Client: The target is an AbiEi antitoxin C-terminal domain-containing protein from Nocardiaceae, and the binder is a 73-residue minibinder.
Target sequence: MTAGAAARTWVVRPEVPFRAVHAALLGAGWVGGPVTLFPPLVRDEPEVARYRRAGEVATYELDPVAWLRLLHSPDSPPGLPVLQDADILELLELPGSDIESAEGLLRGVLAAGELRLARAVPKLTRIRYGGVPPVVAGAAARSLTRIEGSGPGSRRSP
Starting binder sequence: MRPFYEYKRKAYKELEELLKEKDQKILERFLEKVRKEIEELIKEYPELAHEFKSLFRFLEAYVIAFIEEYILN

Computed backbone of the complex, before any changes:
Amino acid sequence: MTAGAAARTWVVRPEVPFRAVHAALLGAGWVGGPVTLFPPLVRDEPEVARYRRAGEVATYELDPVAWLRLLHSPDSPPGLPVLQDADILELLELPGSDIESAEGLLRGVLAAGELRLARAVPKLTRIRYGGVPPVVAGAAARSLTRIEGSGPGSRRSP
Amino acid sequence: MRPFYEYKRKAYKELEELLKEKDQKILERFLEKVRKEIEELIKEYPELAHEFKSLFRFLEAYVIAFIEEYILN
């Protein structure tokens, strides 16, 4: 079913443990918690949590490839540290030439796509064609597609 | 967190050297070795299991994409 208010995506800062996200959501009036699909690898770090509040739904999920903590919610709980647009744009300046900088760059690339950050398009385009590791270049292409939605190429048939 | 960063640094350095070989079997053996080492590290440091799992998934994605682009075309 479609949520009433437009849902947004927030990228919680990577150093924030799940218990802090959970406490912030409970403090903002949400009710819910982790969804147990299979035994979790880390007891206090679930991959998915679901919440409800007066007809609204919020979902927390962890994308482990880039350590991307996503909150899908109509609003962000007060005091929950989230990545700002500037933080993402700064990550996109990482060179990606070694594996460690590629990890950080990938996080920025994926976050920009998840947030549909239009301001990131010039940097993502440079990254896609700039000789970065293939895992990053592929992610940049996918994020560009997500930001542009049904962009110029959307009418192509398989 | 010190055991996690020490292992991550070691794994990154090893992978950087192995990538120079451009050999699919070498890279696949690296991933299998890292998987087994991480499984043991998670037993020893269960509080760091999420970090170790995320590290493996990143290394796996990196290696798979490298193989597809530079070895398998």
All the structures, contacts and binding effects discussed here are computed predictions; none has been measured. Taking the starting binder as the parent, what does the mutant L15F, Y62R, A65G do? Leu15 is in helix 1, the other two in helix 3.

Consultant: It is predicted to weaken binding greatly, so the parent stays. In the parent, Leu15 packs against target Ile99, Tyr62 covers Ile99, Pro133 and Val135, and Ala65 rests on Pro134 and Val135. The mutant's placement is too uncertain to read new contacts. One likely factor is Y62R, which puts a charged side chain where the target surface is mostly nonpolar, but the three mutations are not separated.

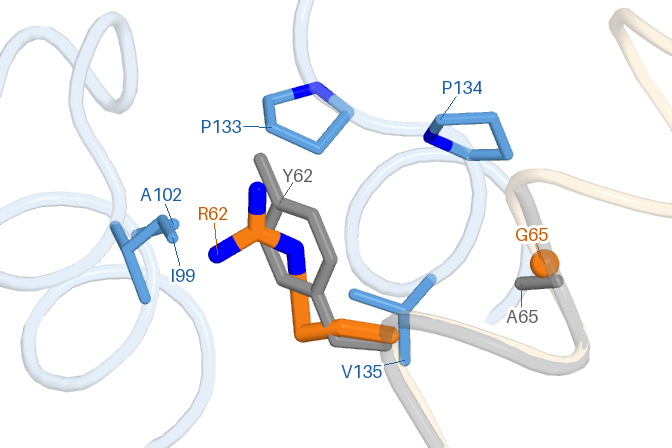
Y62R and A65G laid onto the earlier design's pose, with the old side chains gray, the new ones orange, and target Ile99, Ala102, Pro133, Pro134 and Val135 blue. Only one of the repeated predictions is pictured each time, with dashes for its possible hydrogen bonds; only those that persist from model to model count as bonds in the text.

Client: And Y62F alone, on the same parent?

Consultant: This mutation is predicted to weaken binding, and the parent is kept. Phe62 still packs on target Ile99, Pro133 and Val135, as Tyr62 does. Elsewhere, binder Glu16 gains an H-bond to the backbone of Ile99, while Lys53 loses its packing on Leu41 and its salt bridge with target Glu47. Only a hydroxyl is removed, and the parent shows no H-bond from it to the target, so the contacts don't settle why the prediction falls.

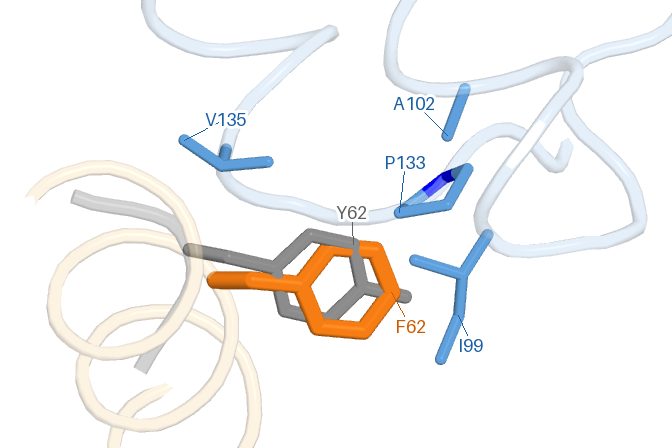
Y62F in the binder, with target Ile99, Ala102, Pro133 and Val135.

Client: What about A11V, H50E, I64V? That is one change in helix 1 and two in helix 3.

Consultant: Binding is predicted to weaken, and the parent remains. Positions 11 and 64 have no steady target contact before or after. His50 packs on target Glu45 and Trp67; Glu50 keeps both neighbors but brings a negative charge close to the negative Glu45. That repulsion is a plausible reason, though not an isolated one. Lys53 also loses its salt bridge with target Glu47, and Arg57 its packing on Val65.

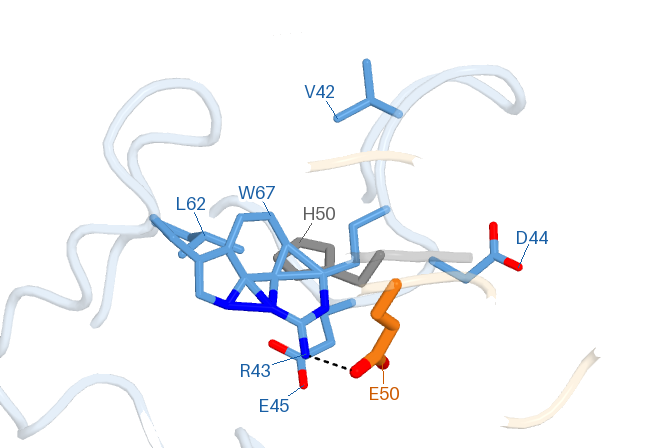
H50E in the binder, with target Val42, Arg43, Asp44, Glu45, Leu62 and Trp67.

Client: Now K8P, I42L, P46N, in helix 1, helix 2 and the loop after it.

Consultant: The mutant is predicted to weaken binding greatly and is dropped. Lys8 forms a salt bridge with target Glu103, and Pro8 has no steady contact in its place. Position 42 touches nothing on the target in either version, and position 46 only swaps a marginal contact with Val42 for one with Arg43. Losing the charge pair at position 8 probably contributes, but proline also fits poorly within most helices, so the cause could be structural.

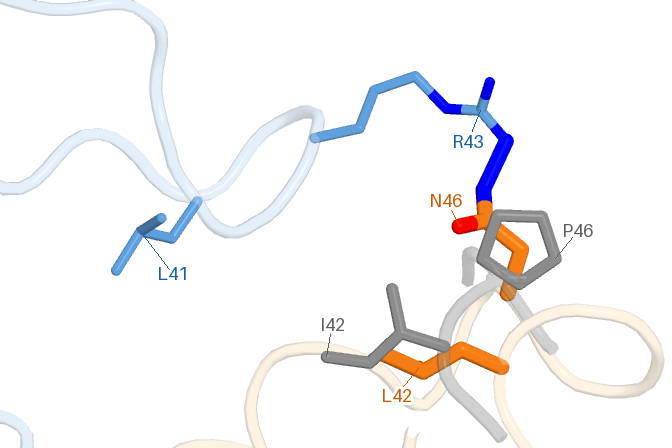
P46N and I42L in the binder, with target Leu41 and Arg43.

Client: How does K53I, Y62F, E69D fare? All three are in helix 3.

Consultant: A large predicted weakening, so the parent is unchanged. There, Lys53 packs on target Leu41 and pairs with Glu47, Tyr62 covers Ile99, Pro133 and Val135, and Glu69 packs on Pro134. The mutant has no reliable predicted placement, so its new contacts are unknown. Y62F alone is already predicted to weaken binding, though less severely; how K53I and E69D share the rest is unresolved.

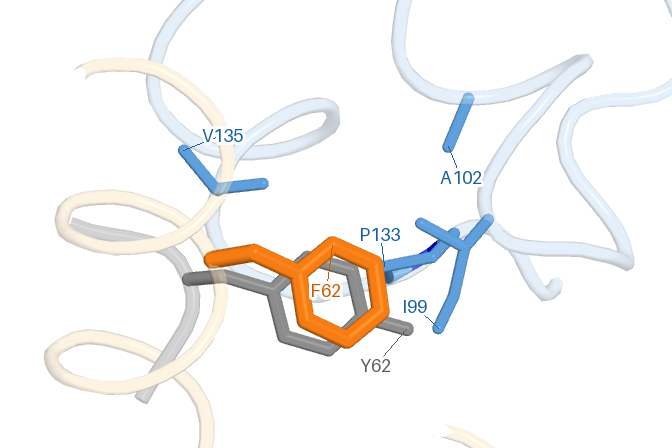
Y62F in the binder, with target Ile99, Ala102, Pro133 and Val135.

Client: And E16L in helix 1, with H50D and A61L in helix 3?

Consultant: Again binding is predicted to weaken greatly, and the parent holds. Glu16 packs on target Ile99 despite lying near the like-charged Asp98, His50 packs on Glu45 and Trp67, and Ala61 has only marginal contact with Val65 and Val135. No trustworthy arrangement emerges for the mutant. Asp50 would put a negative charge near target Glu45, a possible reason for part of the loss, but the other two mutations may matter as much.

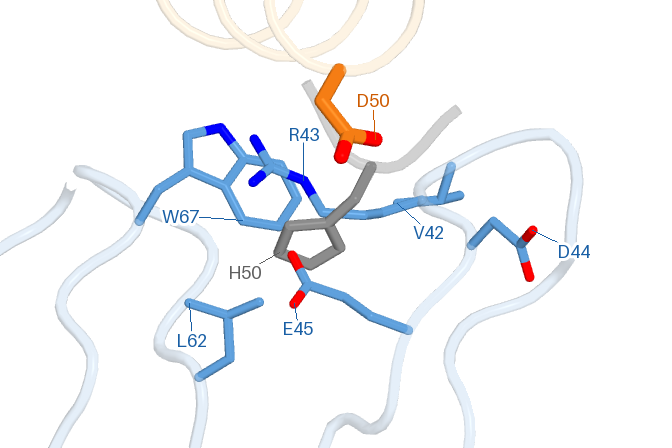
H50D in the binder, with target Val42, Arg43, Asp44, Glu45, Leu62 and Trp67.

Client: Take K53A by itself, in helix 3.

Consultant: K53A is predicted to strengthen binding, and it becomes the new parent. Lys53 gives up its packing on target Leu41 and its salt bridge with Glu47; Ala53 makes only slight contact with Pro39 and Leu41. The binder shifts, however. Arg57 gains an H-bond to the backbone of Leu41 and Phe58 packs on Trp67, while His50 leaves Glu45 and Trp67. The smaller side chain may permit this closer fit, which would outweigh the lost charge pair.

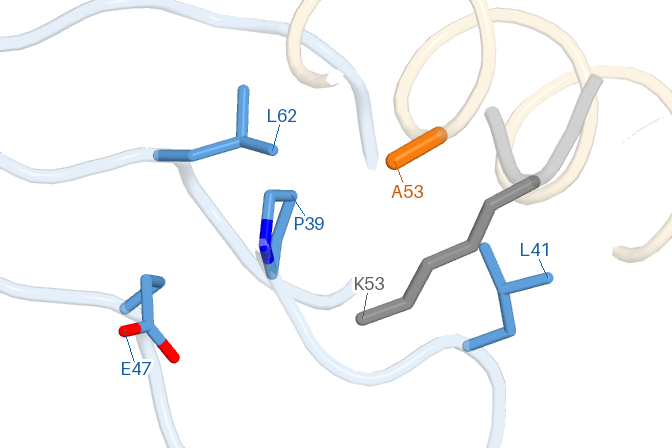
K53A in the binder, with target Pro39, Leu41, Glu47 and Leu62.

Client: On that parent, what do K8A and R9Y in helix 1 do together with R57Q in helix 3?

Consultant: They are predicted to weaken binding greatly, so the K53A design stays the parent. In it, Lys8 pairs with target Glu103, Arg9 has no steady contact, and Arg57 packs on Leu41 and H-bonds to the backbone of Pro40, Leu41 and Arg43. The mutant's pose is too doubtful to compare. Gln is shorter than Arg and uncharged, so it may not replace those contacts, but K8A also removes a charge pair.

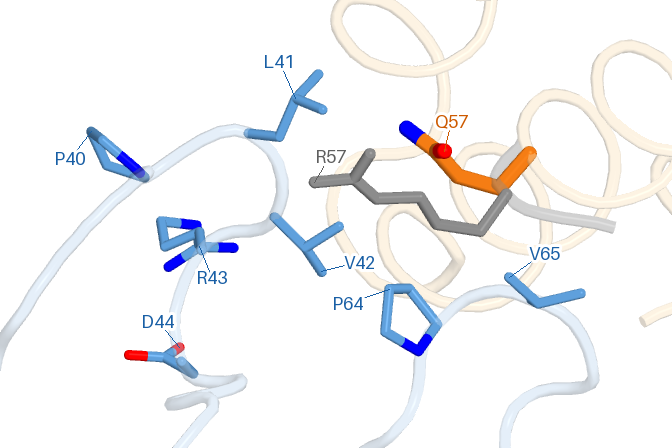
R57Q in the binder, with target Pro40, Leu41, Val42, Arg43, Asp44, Pro64 and Val65.

Client: And Y12S in helix 1 with R57D and F58N in helix 3?

Consultant: Predicted binding weakens greatly here too, and the parent is retained. Tyr12 packs on target Ile99 and Glu100 and H-bonds to Glu103. Arg57 holds the backbone around Leu41, and Phe58 packs on Trp67, Ile99, Ala102, Glu103 and Leu106. The mutant cannot be placed with confidence. Trading two aromatic side chains for small polar ones probably costs nonpolar contact, with R57D's charge reversal an added, unseparated change.

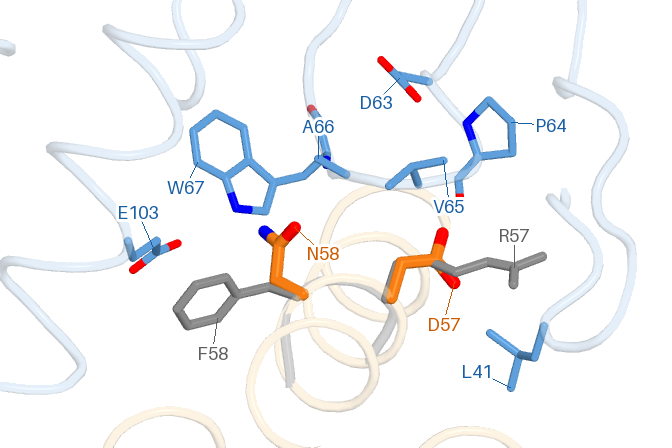
R57D and F58N laid onto the earlier design's pose, with target Leu41, Asp63, Pro64, Val65, Ala66, Trp67 and Glu103.

Client: Consider E44K in helix 2 with E51H and A53K in helix 3.

Consultant: This mutant is predicted to weaken binding, leaving the parent in place. Position 44 has no steady target contact either way. Glu51 has a salt bridge with target Arg69; His51 packs on Trp67 instead. Lys53 grazes Leu41. As the pose shifts, His50 regains Glu45 and Trp67, but Arg57 loses its H-bond to the backbone of Leu41 and Phe58 loses Trp67. The lost Glu51 charge pair may contribute, alongside the return of lysine at 53.

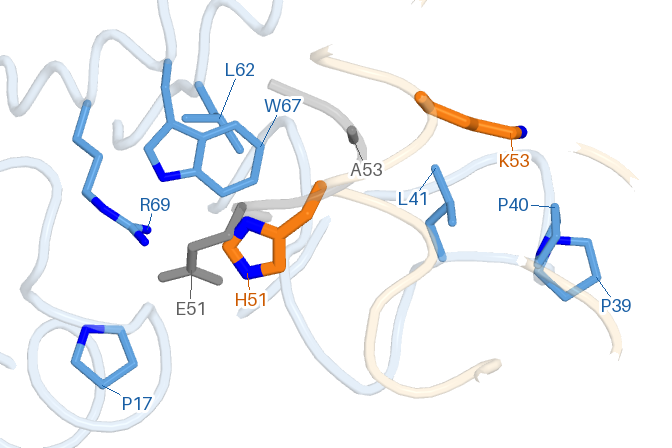
E51H and A53K in the binder, with target Pro17, Pro39, Pro40, Leu41, Leu62, Trp67 and Arg69.

Client: What of Y12R and L15I in helix 1, plus E51I in helix 3?

Consultant: Binding is predicted to weaken greatly; the parent stands. Arg12 keeps target Ile99 and gains a salt bridge with Glu100, but the Tyr12 H-bond to Glu103 is gone. Ile15 still packs on Ile99. Ile51 touches nothing steadily, whereas Glu51 pairs with Arg69. The pose moves, costing Arg57 its H-bond to Leu41's backbone and Phe58 its packing on Trp67. Ile cannot replace Glu51's charge, which may explain part of the drop.

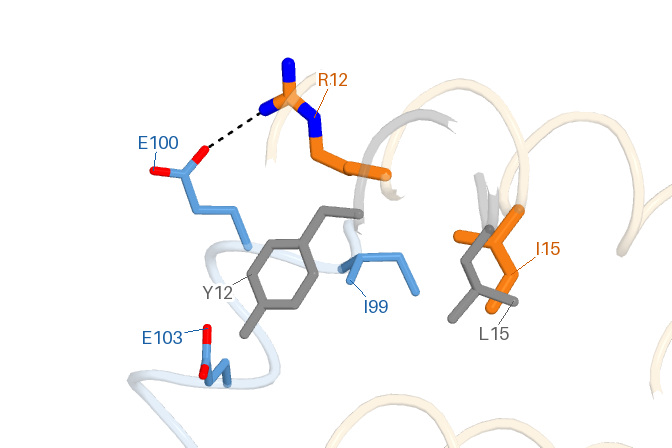
Y12R and L15I in the binder, with target Ile99, Glu100 and Glu103.

Client: And H50F alone?

Consultant: It is predicted to leave binding about unchanged, so the parent is not replaced. In this parent, His50 packs on target Leu37, Pro39 and Leu62. Phe50 turns to Phe18, Glu47, Tyr60 and Leu62, while Arg57 loses its H-bond to the backbone of Leu41. The new aromatic contact and the lost H-bond may roughly cancel.

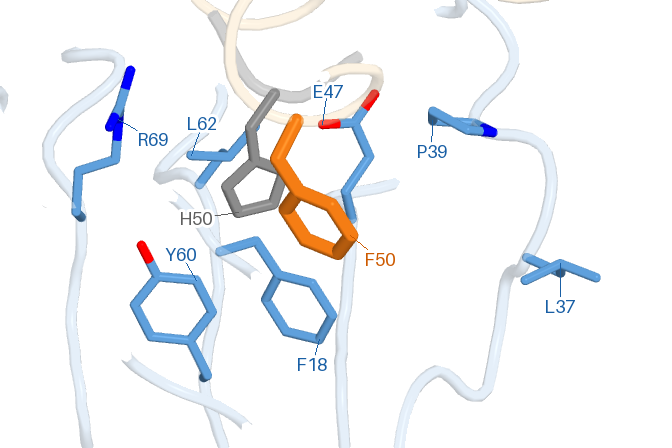
H50F in the binder, with target Phe18, Leu37, Pro39, Glu47, Tyr60, Leu62 and Arg69.

Client: R9K, in helix 1?

Consultant: No real change in binding is predicted, and the parent carries on. Neither Arg9 nor Lys9 has a steady target contact, and both are positively charged, which fits the flat result.

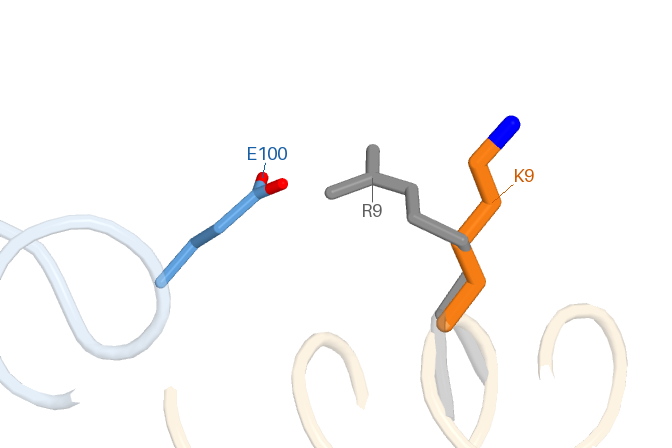
R9K in the binder, with target Glu100.

Client: Now H50F, S54E, F56Y, all in helix 3.

Consultant: Together they are predicted to strengthen binding, and this mutant becomes the parent. Phe50 packs on target Phe18. Ser54 has only slight contact with Leu62 and Trp67, whereas Glu54 packs on Leu62 and Arg69 and forms salt bridges with Arg69 and Arg107. Tyr56 stays on Leu41, as Phe56 did. Binder Arg35 and Glu39 gain packing on Leu41 and Pro40, and Glu51 gains an H-bond to the backbone of Phe18. Glu54's opposite-charge pairs may help, but F56Y is not separated from it; H50F alone is predicted to be neutral.

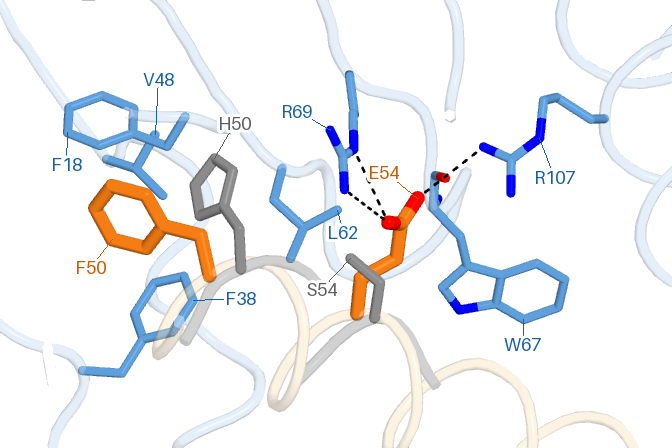
H50F and S54E in the binder, with target Phe18, Phe38, Val48, Leu62, Trp67, Arg69 and Arg107.

Client: From there, L18V in helix 1, K43R in helix 2 and E54G in helix 3?

Consultant: This mutant is predicted to strengthen binding again, and it is the new parent. Position 18 has no steady target contact in either form. Arg43 packs on target Pro39, where Lys43 had no contact. Gly54 loses both salt bridges, but its backbone H-bonds to Trp67. Glu39 now packs on Leu41 and H-bonds to that residue's backbone, and Ala53 packs on Glu47. These gains may compensate for the lost charge pairs; which mutation drives them is unresolved.

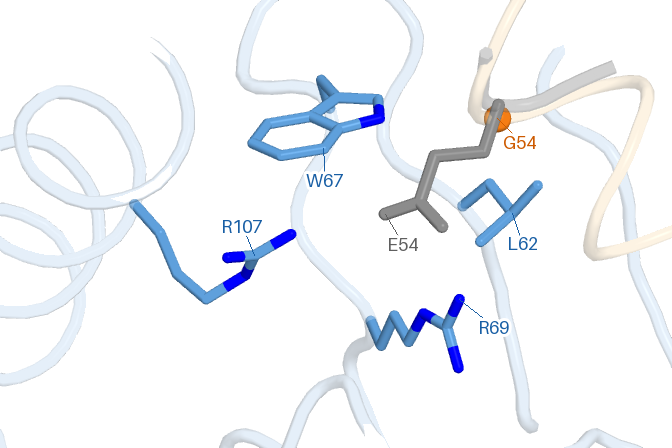
E54G in the binder, with target Leu62, Trp67, Arg69 and Arg107.

Client: How about E16D in helix 1, L48F in the loop before helix 3, and A61H in helix 3?

Consultant: A large weakening is predicted, so the parent stays. Asp16 still packs on target Ile99 and H-bonds to its backbone, but now also sits against the like-charged Asp98, a possible source of repulsion. Phe48, like Leu48, has no steady contact. His61 packs on Pro64 and Val65. Meanwhile Glu39 loses its H-bond to Leu41's backbone, Tyr62 trades Pro133 for Ala102, and Ala65 loses Pro134. No single mutation can be blamed.

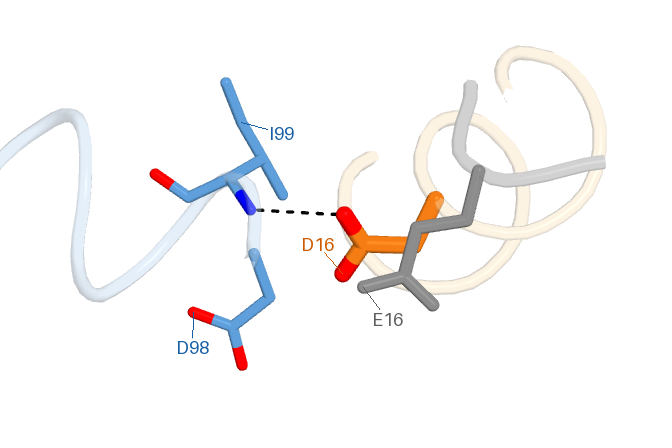
E16D in the binder, with target Asp98 and Ile99.

Client: And I42K and R43K in helix 2, with Y62R in helix 3?

Consultant: Here too binding is predicted to weaken greatly, and the parent is kept. Ile42 now packs on target Phe38 and Leu41, Arg43 on Pro39, and Tyr62 on Ile99, Pro133 and Val135. The mutant's own contacts cannot be read reliably. I42K and Y62R both put charge against largely nonpolar surface, a likely but unseparated cost.

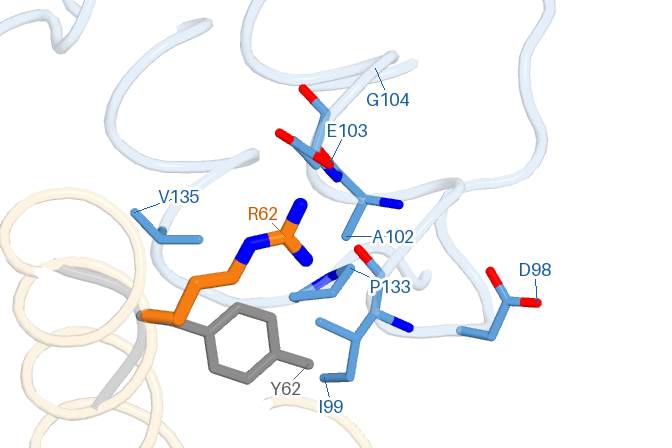
Y62R laid onto the earlier design's pose, with target Asp98, Ile99, Ala102, Glu103, Gly104, Pro133 and Val135.

Client: L48I in the loop, with F50L and A53S in helix 3?

Consultant: They are predicted to weaken binding, so the parent is unchanged. Phe50 sits among target Phe18, Pro34, Phe38, Glu47, Val48, Tyr60 and Leu62; Leu50 keeps only Tyr60 and Leu62 and adds Leu37. Ser53 packs on Pro39 rather than Glu47, and Glu39 loses its H-bond to Leu41's backbone. Position 48 has no steady contact. The smaller, non-aromatic Leu50 probably fills the site less well, though A53S may also count.

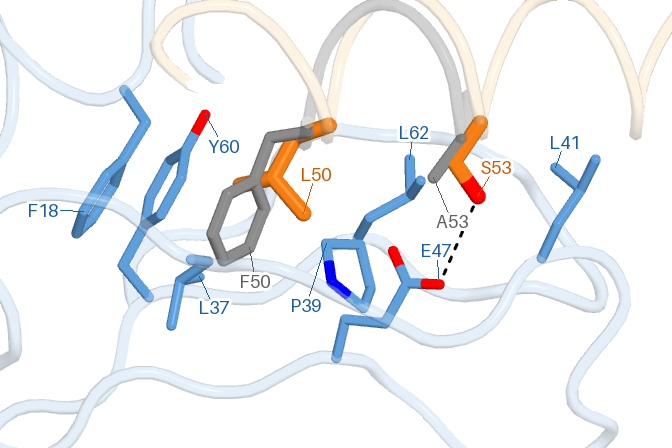
F50L and A53S in the binder, with target Phe18, Leu37, Pro39, Leu41, Glu47, Tyr60 and Leu62.

Client: And L15Y in helix 1, with F50V and A53Y in helix 3?

Consultant: This mutant is predicted to weaken binding greatly, and the parent holds. Tyr15 still packs on target Ile99. Val50 keeps only Phe18 and Phe38. Tyr53 reaches Phe38, Leu41 and Leu62 and H-bonds to the backbone of Val42, yet Ile38 loses Leu41, Glu39 loses its H-bond to Leu41's backbone, and Ala65 loses Pro134. The small Val50 and bulky Tyr53 may together disturb the fit, but L15Y is not excluded.

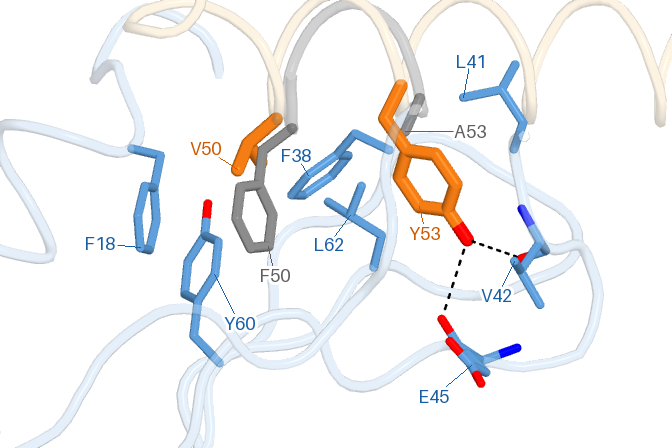
F50V and A53Y in the binder, with target Phe18, Phe38, Leu41, Val42, Glu45, Tyr60 and Leu62.

Client: Which design is best overall, and how does it compare with the start?

Consultant: The best is the parent that came from L18V, K43R, E54G. It carries those changes plus K53A, H50F and F56Y, with position 54 going from Ser through Glu to Gly. It is predicted to bind far more strongly than the starting binder.
Final binder sequence: MRPFYEYKRKAYKELEEVLKEKDQKILERFLEKVRKEIEELIREYPELAFEFAGLYRFLEAYVIAFIEEYILN

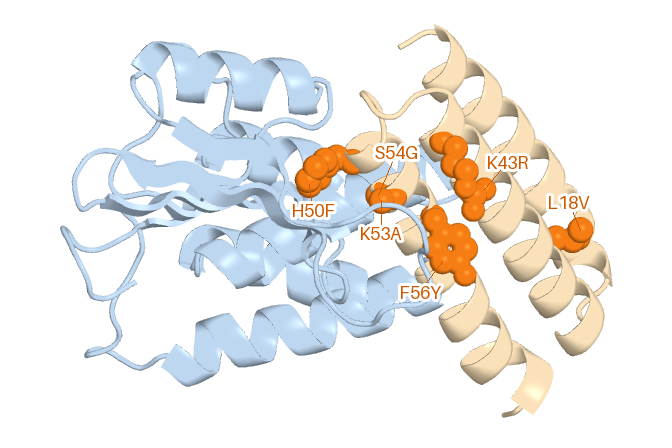
The whole final complex, with the target pale blue, the binder pale orange, and the side chains that differ from the start as orange spheres.

Client: So what does this target want from a binder?

Consultant: The predictions favor two linked patches. At the first, target Ile99, Pro133, Pro134 and Val135 call for nonpolar and aromatic side chains. Tyr62 is the clearest case: even Phe is predicted to be weaker there, and both mutants with Arg are much weaker. Leu15, Phe58 and Ala65 belong to the same surface, and Tyr12 adds an H-bond to Glu103, which Lys8 meets with opposite charge. Every mutant changing one of these five is predicted to be much weaker, but always with other mutations present.

The second patch runs from target Phe18 through Pro39 and Leu41 to Trp67. Position 50 suits a large aromatic in the final design, although Phe alone only matches His in an earlier parent; the mutants with Leu, Val or an acid there all do worse. Position 53 favors Ala: K53A is a gain by itself, and the mutants carrying Ile, Lys, Ser or Tyr there lose ground. Arg57 should stay long and positive to hold the backbone near Leu41 and pair with target Glu47. Position 54 remains open, since Glu and then Gly each arrive in a strengthening combination.

The things to avoid are negative charge beside target Glu45 or closer to Asp98, charged side chains on the nonpolar patches, and bulk at position 53. Position 9 tolerates Arg or Lys, so it offers little to gain from that swap. Where mutations came together, these remain leads to test one at a time.